# Shaping a minibinder against L-ectoine synthase

The starting design is a helical minibinder of 89 residues that sits against strands and loops of L-ectoine synthase from Saccharopolyspora erythraea. All structures and binding effects described here are computed predictions, not laboratory measurements.

Target sequence: MIVRTLEEIEDTDADIKTENWRSKRIVLAREKVGFSVHETTLYAGTVNDFWYANHIEAVFVFEGEGEITDKATGETHQLKPGSLYLLNNHDKHQVRPKTDMRTVCVFNPPVTGREVHDENGVYPVIVEDEEEAAS

Starting binder sequence: SEVYKILLKFFGGKKALLDELLKESKEVAEEKKNDSEEKQMKMVRSNAFSFVDNMYYGQGILTKKQVDKVKKFLKNDDNLKKYIELATQ

The predicted pose of the binder on its target:
Amino acid sequence: MIVRTLEEIEDTDADIKTENWRSKRIVLAREKVGFSVHETTLYAGTVNDFWYANHIEAVFVFEGEGEITDKATGETHQLKPGSLYLLNNHDKHQVRPKTDMRTVCVFNPPVTGREVHDENGVYPVIVEDEEEAAS
Amino acid sequence: SEVYKILLKFFGGKKALLDELLKESKEVAEEKKNDSEEKQMKMVRSNAFSFVDNMYYGQGILTKKQVDKVKKFLKNDDNLKKYIELATQ
């Protein structure tokens, strides 16, 4: 049994911060349970293109509001607390938060943490583990 | 297309990937064509940053250093204006 809090993850290498979003990786690929779990905040007013060619992702919105567009169909859906979307076809999608959106994200197969540490810009990406989603 | 050559270098020569980003940037810019220039620039920059972050964090196609170079380039407003011109030509 593993129990973690968001506080334990904050400011560690499992806490990924970008201009558009922050993702706290609660369940990691190194735990070898077949999935990863993230708490992800998508910041208000951002325009986020996401595509996970090698992962299925489910995203549950528990705070905030925004929109998601399916890039294949052009269909736009409104998101609010209680909304879930499932990227079951490796769907290219765009998320546009109206407020800060807080989500729980599940990835199958899991996100690895090792891509965060590959800062060597002189040679091709050395992948010891799979590259991981950070939404 | 001086901007194209610069970005292609940062993309490690991955032309198809850069062309995909330019296509996405064109769509965002066209959706914001009736907004202020500042709003259009903000949204295009936001989209481009998410795209390249996804190439590192989501897919491992670009290195962190490559992503950081792209972001540094597009943080400059004059570079971003030239980038939008490139994407929408």

Binder helix 3 lies along the target segment from Val47 to Trp51 and also reaches target Ile16 and the stretch from Thr18 to Trp21. Glutamates on helix 2 pair with target Lys71 and Lys92, while lysines on helix 4 pair with target Glu19.

Each variant is made from the running best, initially the starting design. Residues belong to the binder unless marked as the target's.

## 1. Q59N

Gln59, on helix 3, rests against target Trp51 and hydrogen-bonds to its backbone. The mutation is predicted to weaken binding and is dropped.

Asn59 bonds to the backbone of target Trp51 and Ala53 but gives up the packing, and Ser50 loses its bond to target Asp49. In this setting, those losses may outweigh the gain.

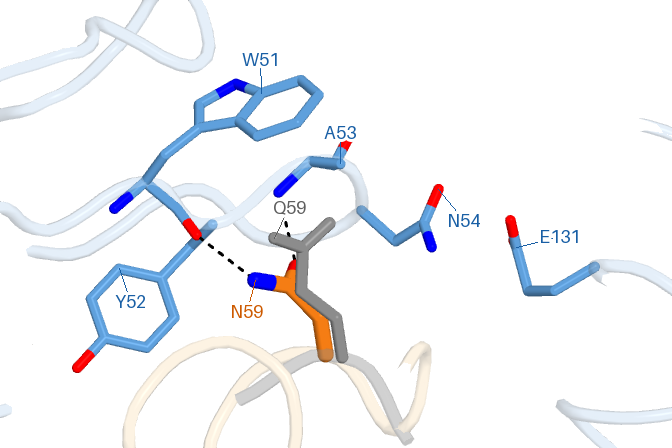
Q59N near target Trp51, Tyr52 and Ala53, with the old side chain gray, the new one orange and target residues blue. Only one of the repeated predictions is pictured each time, with dashes for its possible hydrogen bonds; the description keeps to bonds found in a majority of the models.

## 2. M43W+S46W+N54L

Met43 lies against target Val47, and Ser46 hydrogen-bonds to target Asn20 and the Val47 backbone. Asn54 touches target Phe50 and bonds to the target Trp51 backbone. The calculation strongly disfavors this variant.

The binder can no longer be placed reliably. Tryptophan may be too bulky for the close, polar fit of Ser46, but the mutations cannot be judged separately.

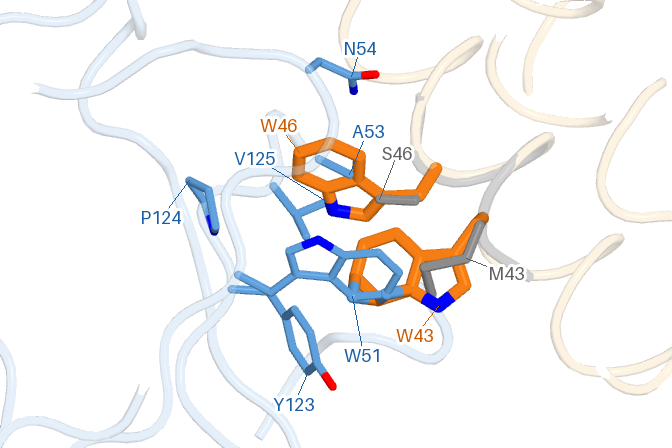
S46W and M43W, with the old binder overlaid on the new pose, near target Trp51, Ala53 and Tyr123.

## 3. Y56H+Y57W+I61Y

Tyr56 contacts target Glu115, Tyr57 nestles among target Ile16, Trp21 and Val116, and Ile61, in a loop, has no lasting partner. The variant is far inferior by the score.

His56 only grazes target Gly113, Trp57 meets target Ile16, Trp21 and Gly113, and Tyr61 reaches target His117. Losing the packing at target Glu115 and Val116 may contribute, though the contacts do not explain so large a drop.

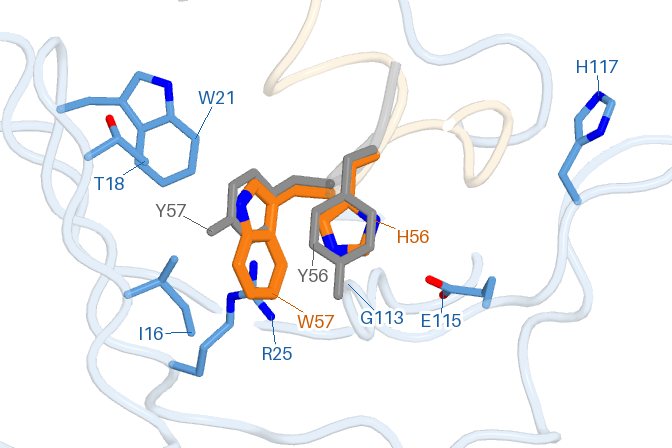
Y57W and Y56H among target Ile16, Trp21, Gly113 and Glu115.

## 4. V28E+S46Y+T63M

Val28, on helix 2, brushes target Val47 and Gln94, Ser46 bonds to target Asn20 and Val47, and loop residue Thr63 makes no consistent contact. Together the mutations are predicted to weaken binding greatly.

No dependable pose emerges. This variant shares an aromatic residue at position 46 with variant 2, which suggests that space there is tight, although neither isolates the change.

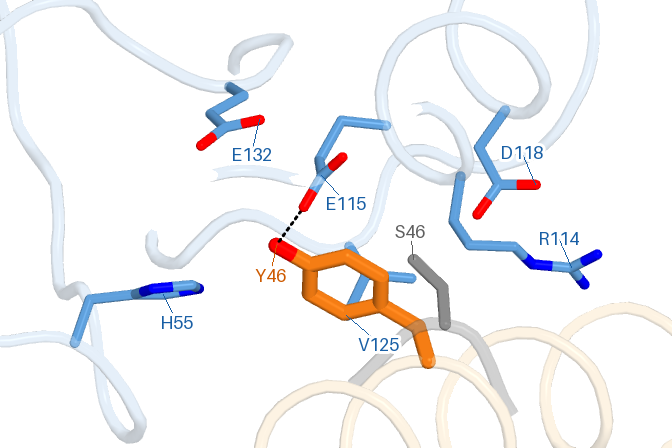
S46Y, with the old binder superimposed on the new pose, near target His55, Arg114 and Glu115.

## 5. N54Y

Asn54 sits against target Phe50 while bonding to the backbone of target Trp51. Tyrosine is heavily disfavored by the calculation.

The binder's placement becomes uncertain, so new contacts cannot be assigned. A long, rigid aromatic side chain probably does not fit this close to the target backbone.

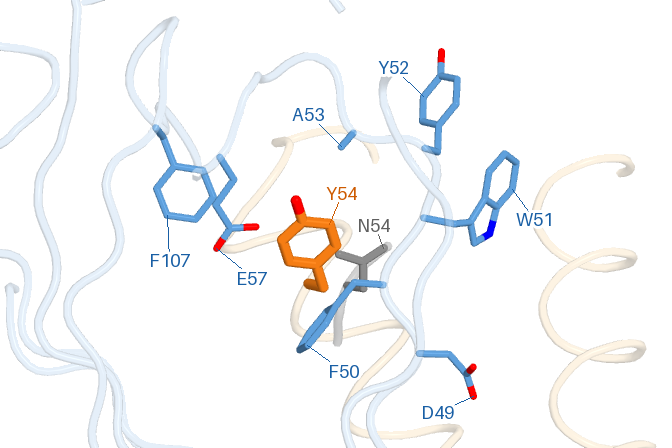
N54Y beside target Phe50, Trp51 and Tyr52.

## 6. E20Q

Glu20, on helix 2, forms a salt bridge with target Lys92. The variant is probably inferior by the score and is set aside.

Gln20 hardly touches that lysine, and the pose shifts. Glutamine has much the same shape as glutamate, so any loss likely reflects the missing charge.

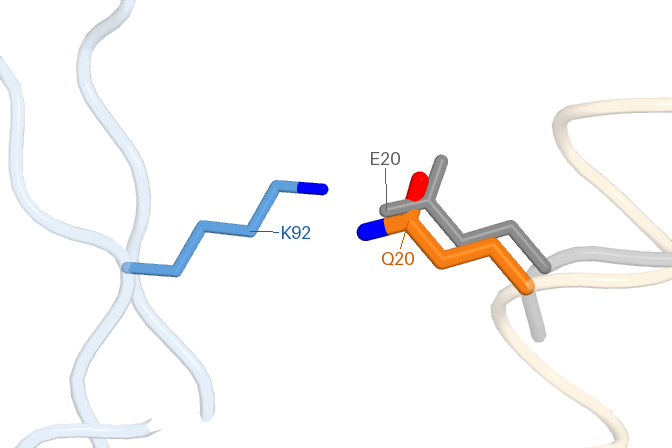
E20Q opposite target Lys92.

## 7. T63D

Thr63 lies in the loop after helix 3, with no regular target partner. Predicted binding is essentially unchanged, and the mutation is not kept.

Asp63 comes near the like-charged target Glu130, while Lys14 gains a salt bridge with target Glu128. These effects may cancel, or both may matter little.

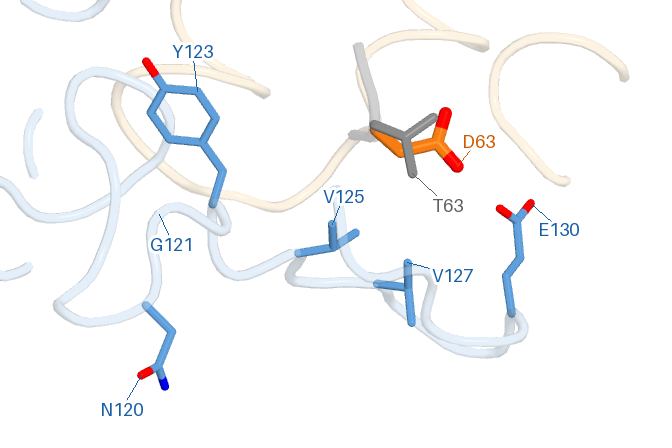
T63D near target Tyr123, Val125, Val127 and Glu130.

## 8. K75H

Lys75, on helix 4, pairs with target Glu19. Histidine here is predicted to weaken binding sharply.

His75 holds no stable contact, the binder moves, and Lys71 stops packing against target Glu19. Histidine is shorter and mostly neutral, so it may fail to offset that glutamate, which also lies near the binder's acidic Asp53. The change of pose may add to the cost.

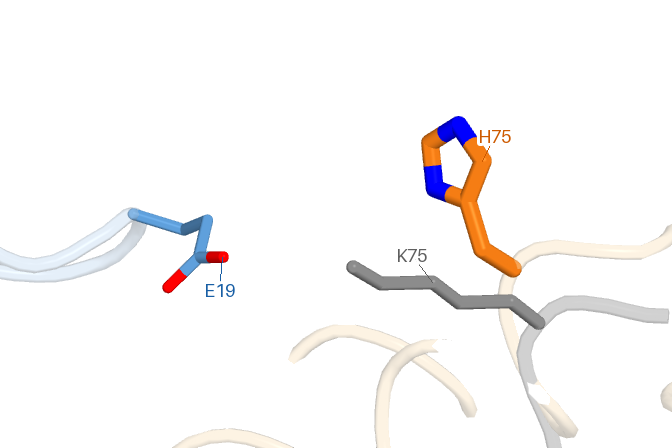
K75H and target Glu19.

## 9. K32Y

Lys32, on helix 2, makes no persistent contact with the target. The calculation favors this variant, which becomes the running best.

Tyr32 hydrogen-bonds to target Arg96, and neighboring Glu31 gains a salt bridge to the same arginine, although Met43 leaves target Val47. Replacing a positive side chain with a neutral, polar one plausibly makes this part of the helix a better partner for arginine.

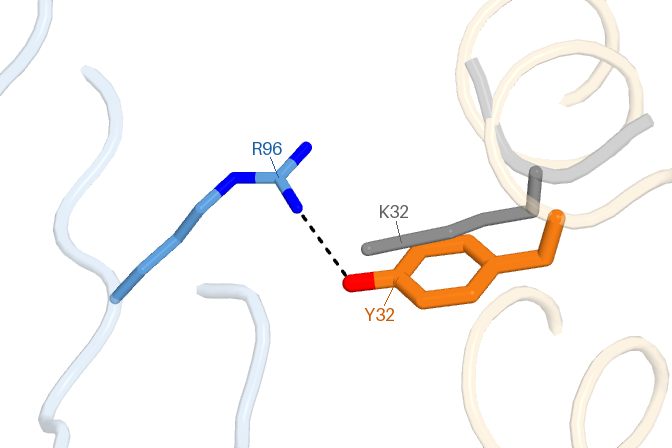
K32Y alongside target Arg96.

## 10. F10Y+E27K+Q59N

Phe10, on helix 1, has no settled contact, and Glu27 pairs with target Lys71. In the running best, Gln59 leans on target Trp51 and bonds to the backbone of target Trp51 and Ala53. The combination is predicted to strengthen binding, and all of it is carried forward with K32Y.

Neither Tyr10 nor Lys27 engages the target steadily, and Asn59 keeps the backbone bonds. The pose shifts, pressing Glu24 against target Lys71 and Phe51 against target Asp49. This reseating may explain the gain, but no single mutation earns the credit. Q59N alone is disfavored in the starting design, so its effect may depend on context or be outweighed here.

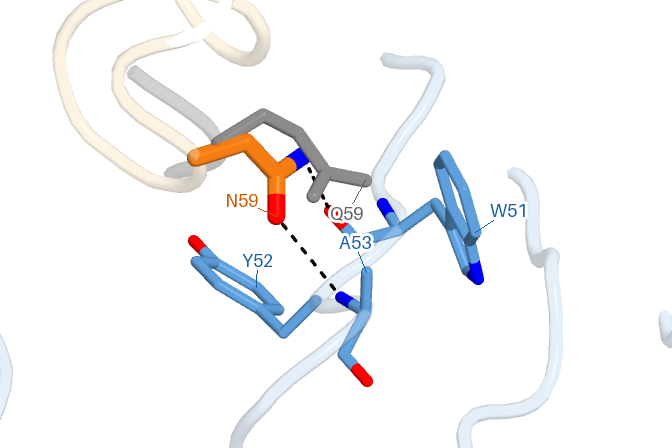
Q59N with target Trp51, Tyr52 and Ala53.

## 11. T63Y

Thr63 still lacks a steady partner. The variant is about level by the score, leaving the running best in place.

Tyr63 settles against target Arg114 and Pro124 in a shifted pose, and helix 1 meets the target's C-terminal end. As with T63D, such peripheral contacts seem to add little.

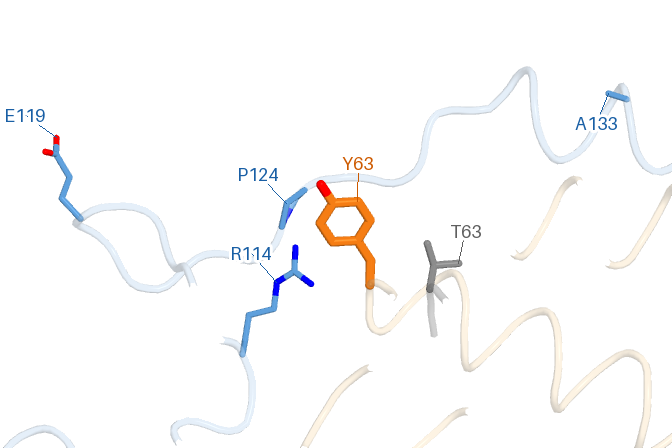
T63Y near target Arg114, Glu119 and Pro124.

## 12. M55L

Met55, on helix 3, only skims target Trp51. The calculation has no clear preference, so methionine stays.

Leu55 makes no lasting contact, and some packing is exchanged elsewhere. The original light touch probably contributes little.

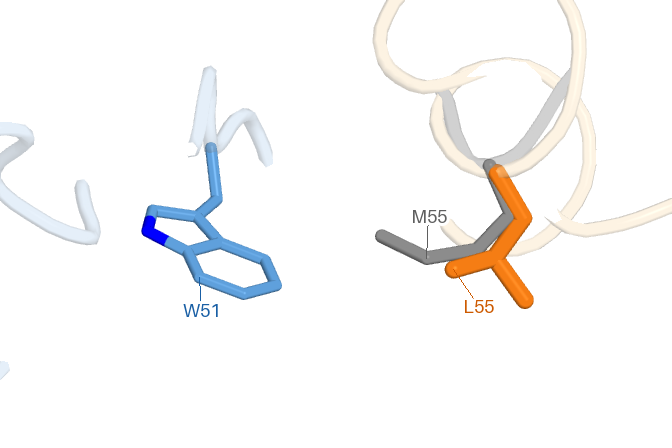
M55L beside target Trp51.

## 13. V28T

Val28 is in glancing contact with target Val47, Gln94 and Arg96. The mutation is predicted to weaken binding slightly and is dropped.

Thr28 still brushes target Val47 and Gln94. Swapping a methyl for a hydroxyl may carry a small cost if the hydroxyl is partly shielded from water without gaining a hydrogen bond.

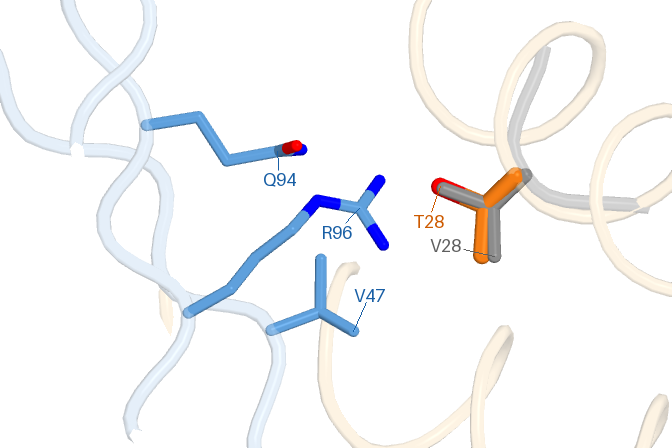
V28T facing target Val47, Gln94 and Arg96.

## 14. N47Q

Asn47, on helix 3, touches target Val47 and hydrogen-bonds to target Asp49. Slightly superior by the score, this variant becomes the running best.

Gln47 preserves both interactions and also packs against target Asp49. The extra methylene likely gives a closer fit while keeping the amide available for bonding.

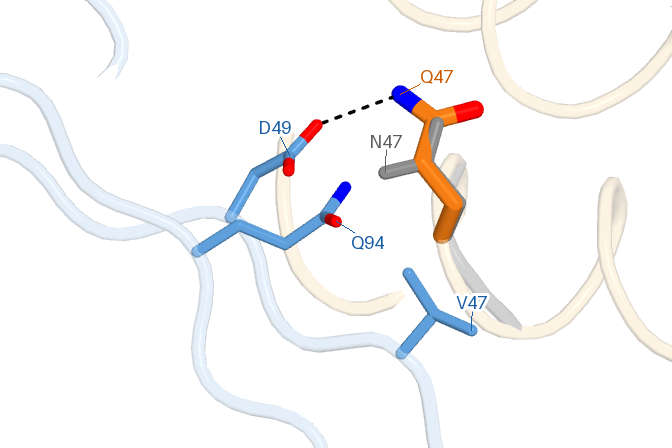
N47Q with target Val47, Asp49 and Gln94.

## 15. N54I

Asn54 still contacts target Phe50 and bonds to the target Trp51 backbone. Predicted binding stays about the same, and asparagine is retained.

Ile54 gives up the hydrogen bond but lies against target Phe50 and Tyr52. Nonpolar packing apparently can substitute, which points to size or shape as the problem with N54Y.

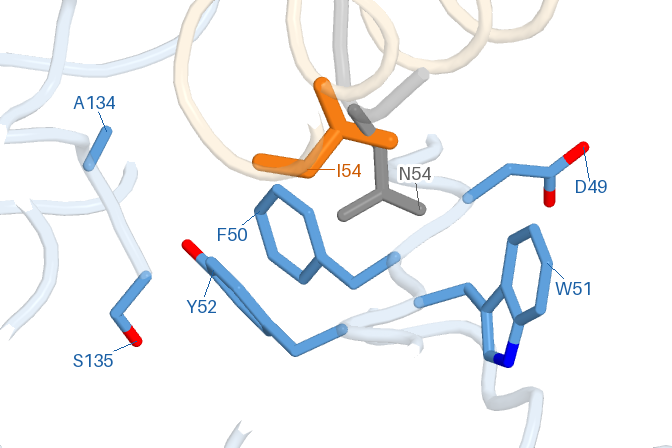
N54I next to target Phe50, Trp51 and Tyr52.

## 16. S50N

Ser50, in the middle of helix 3, touches target Asn48 and bonds to the backbone of target Val47 and Asp49. The variant is neither favored nor disfavored by the calculation and is not adopted.

Asn50 keeps the bond to target Asp49 and contacts target Asn20, Asn48 and Phe50, perhaps making up for the bond lost at target Val47. Lys75 also loses its salt bridge, a hint that this bridge alone may not explain the K75H result.

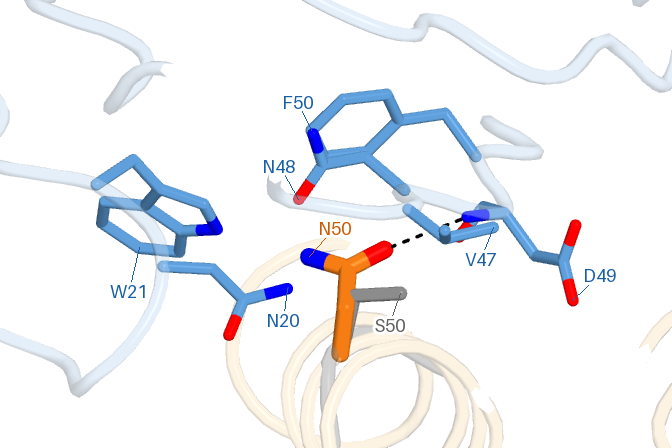
S50N among target Asn20, Val47, Asn48, Asp49 and Phe50.

## 17. Y56M

In the running best, Tyr56 makes only faint contact with target Arg114 and Glu115. The variant is roughly equal by the score, so tyrosine remains.

Met56 rests on target Val116. This position at the edge of the interface appears not to require an aromatic ring.

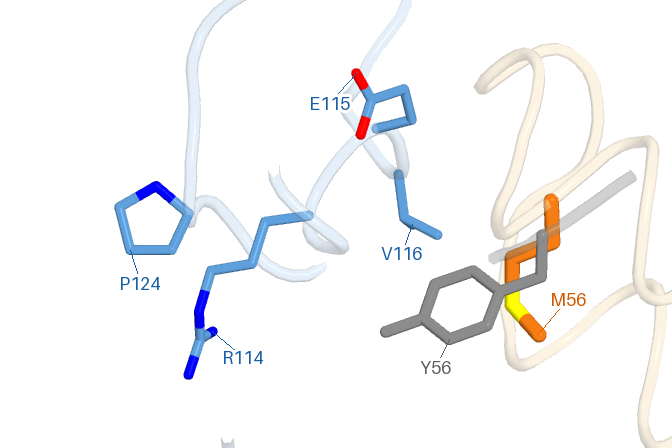
Y56M near target Arg114, Glu115 and Val116.

## 18. S50R

Ser50 lies against target Asn48, bonded to the target backbone on either side of it. Arginine is predicted to weaken binding severely.

No trustworthy pose is found. Since asparagine is tolerated, the likely problem is fitting a long, charged side chain where the helix closely approaches the target.

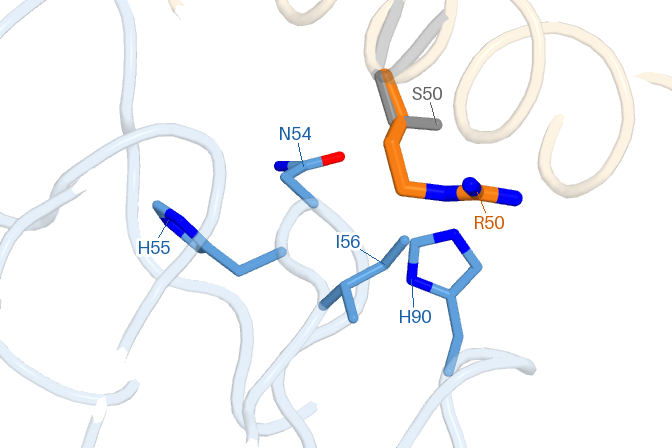
S50R, with the old binder overlaid on the new pose, near target Asn54, His55, Ile56 and His90.

## The overall best design

Variant 14 is the overall best, carrying F10Y+E27K+K32Y+N47Q+Q59N. It is far superior to the starting design by the score, and its interface is predicted with confidence.

Final binder sequence: SEVYKILLKYFGGKKALLDELLKESKKVAEEYKNDSEEKQMKMVRSQAFSFVDNMYYGNGILTKKQVDKVKKFLKNDDNLKKYIELATQ

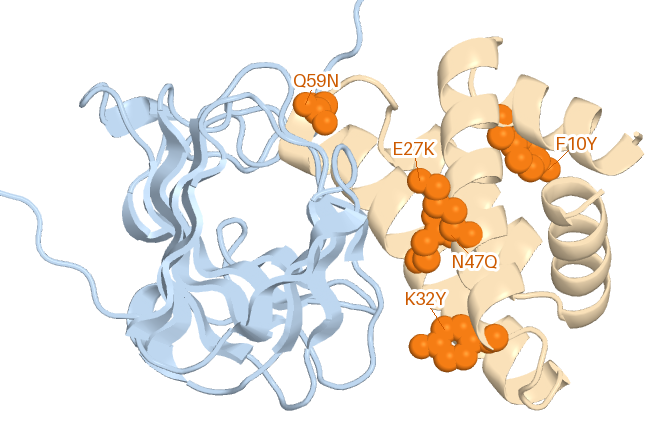
The whole final complex, with the target pale blue, the binder pale orange and side chains that differ from the start as orange spheres.

## What this target wants from a binder

The predictions favor a central helix with compact polar side chains facing target Asn20 and the segment from Val47 to Ala53. Serine suits position 46, serine or asparagine position 50, and glutamine is slightly preferred at 47. Position 54 accepts asparagine or isoleucine, and an amide at 59 bonds to the target backbone. Around these, the best model places Phe49 on target Glu19, Phe51 on target Asp49, and Tyr57 against target Ile16 and Trp21.

On the flanks, the predictions favor complementary partners for charged residues: Glu20 and Glu24 for target Lys92 and Lys71, Glu31 and Tyr32 for target Arg96, and binder Lys71 and Lys75 for target Glu19.

They disfavor arginine at 50, tyrosine at 54, histidine at 75 and, mildly, threonine at 28. Removing the charge at 20 is probably unhelpful, and aromatics at 46 are suspect, though tested only in combination. The single mutations tried at 55, 56 and 63 bring no predicted gain, even when they add contacts.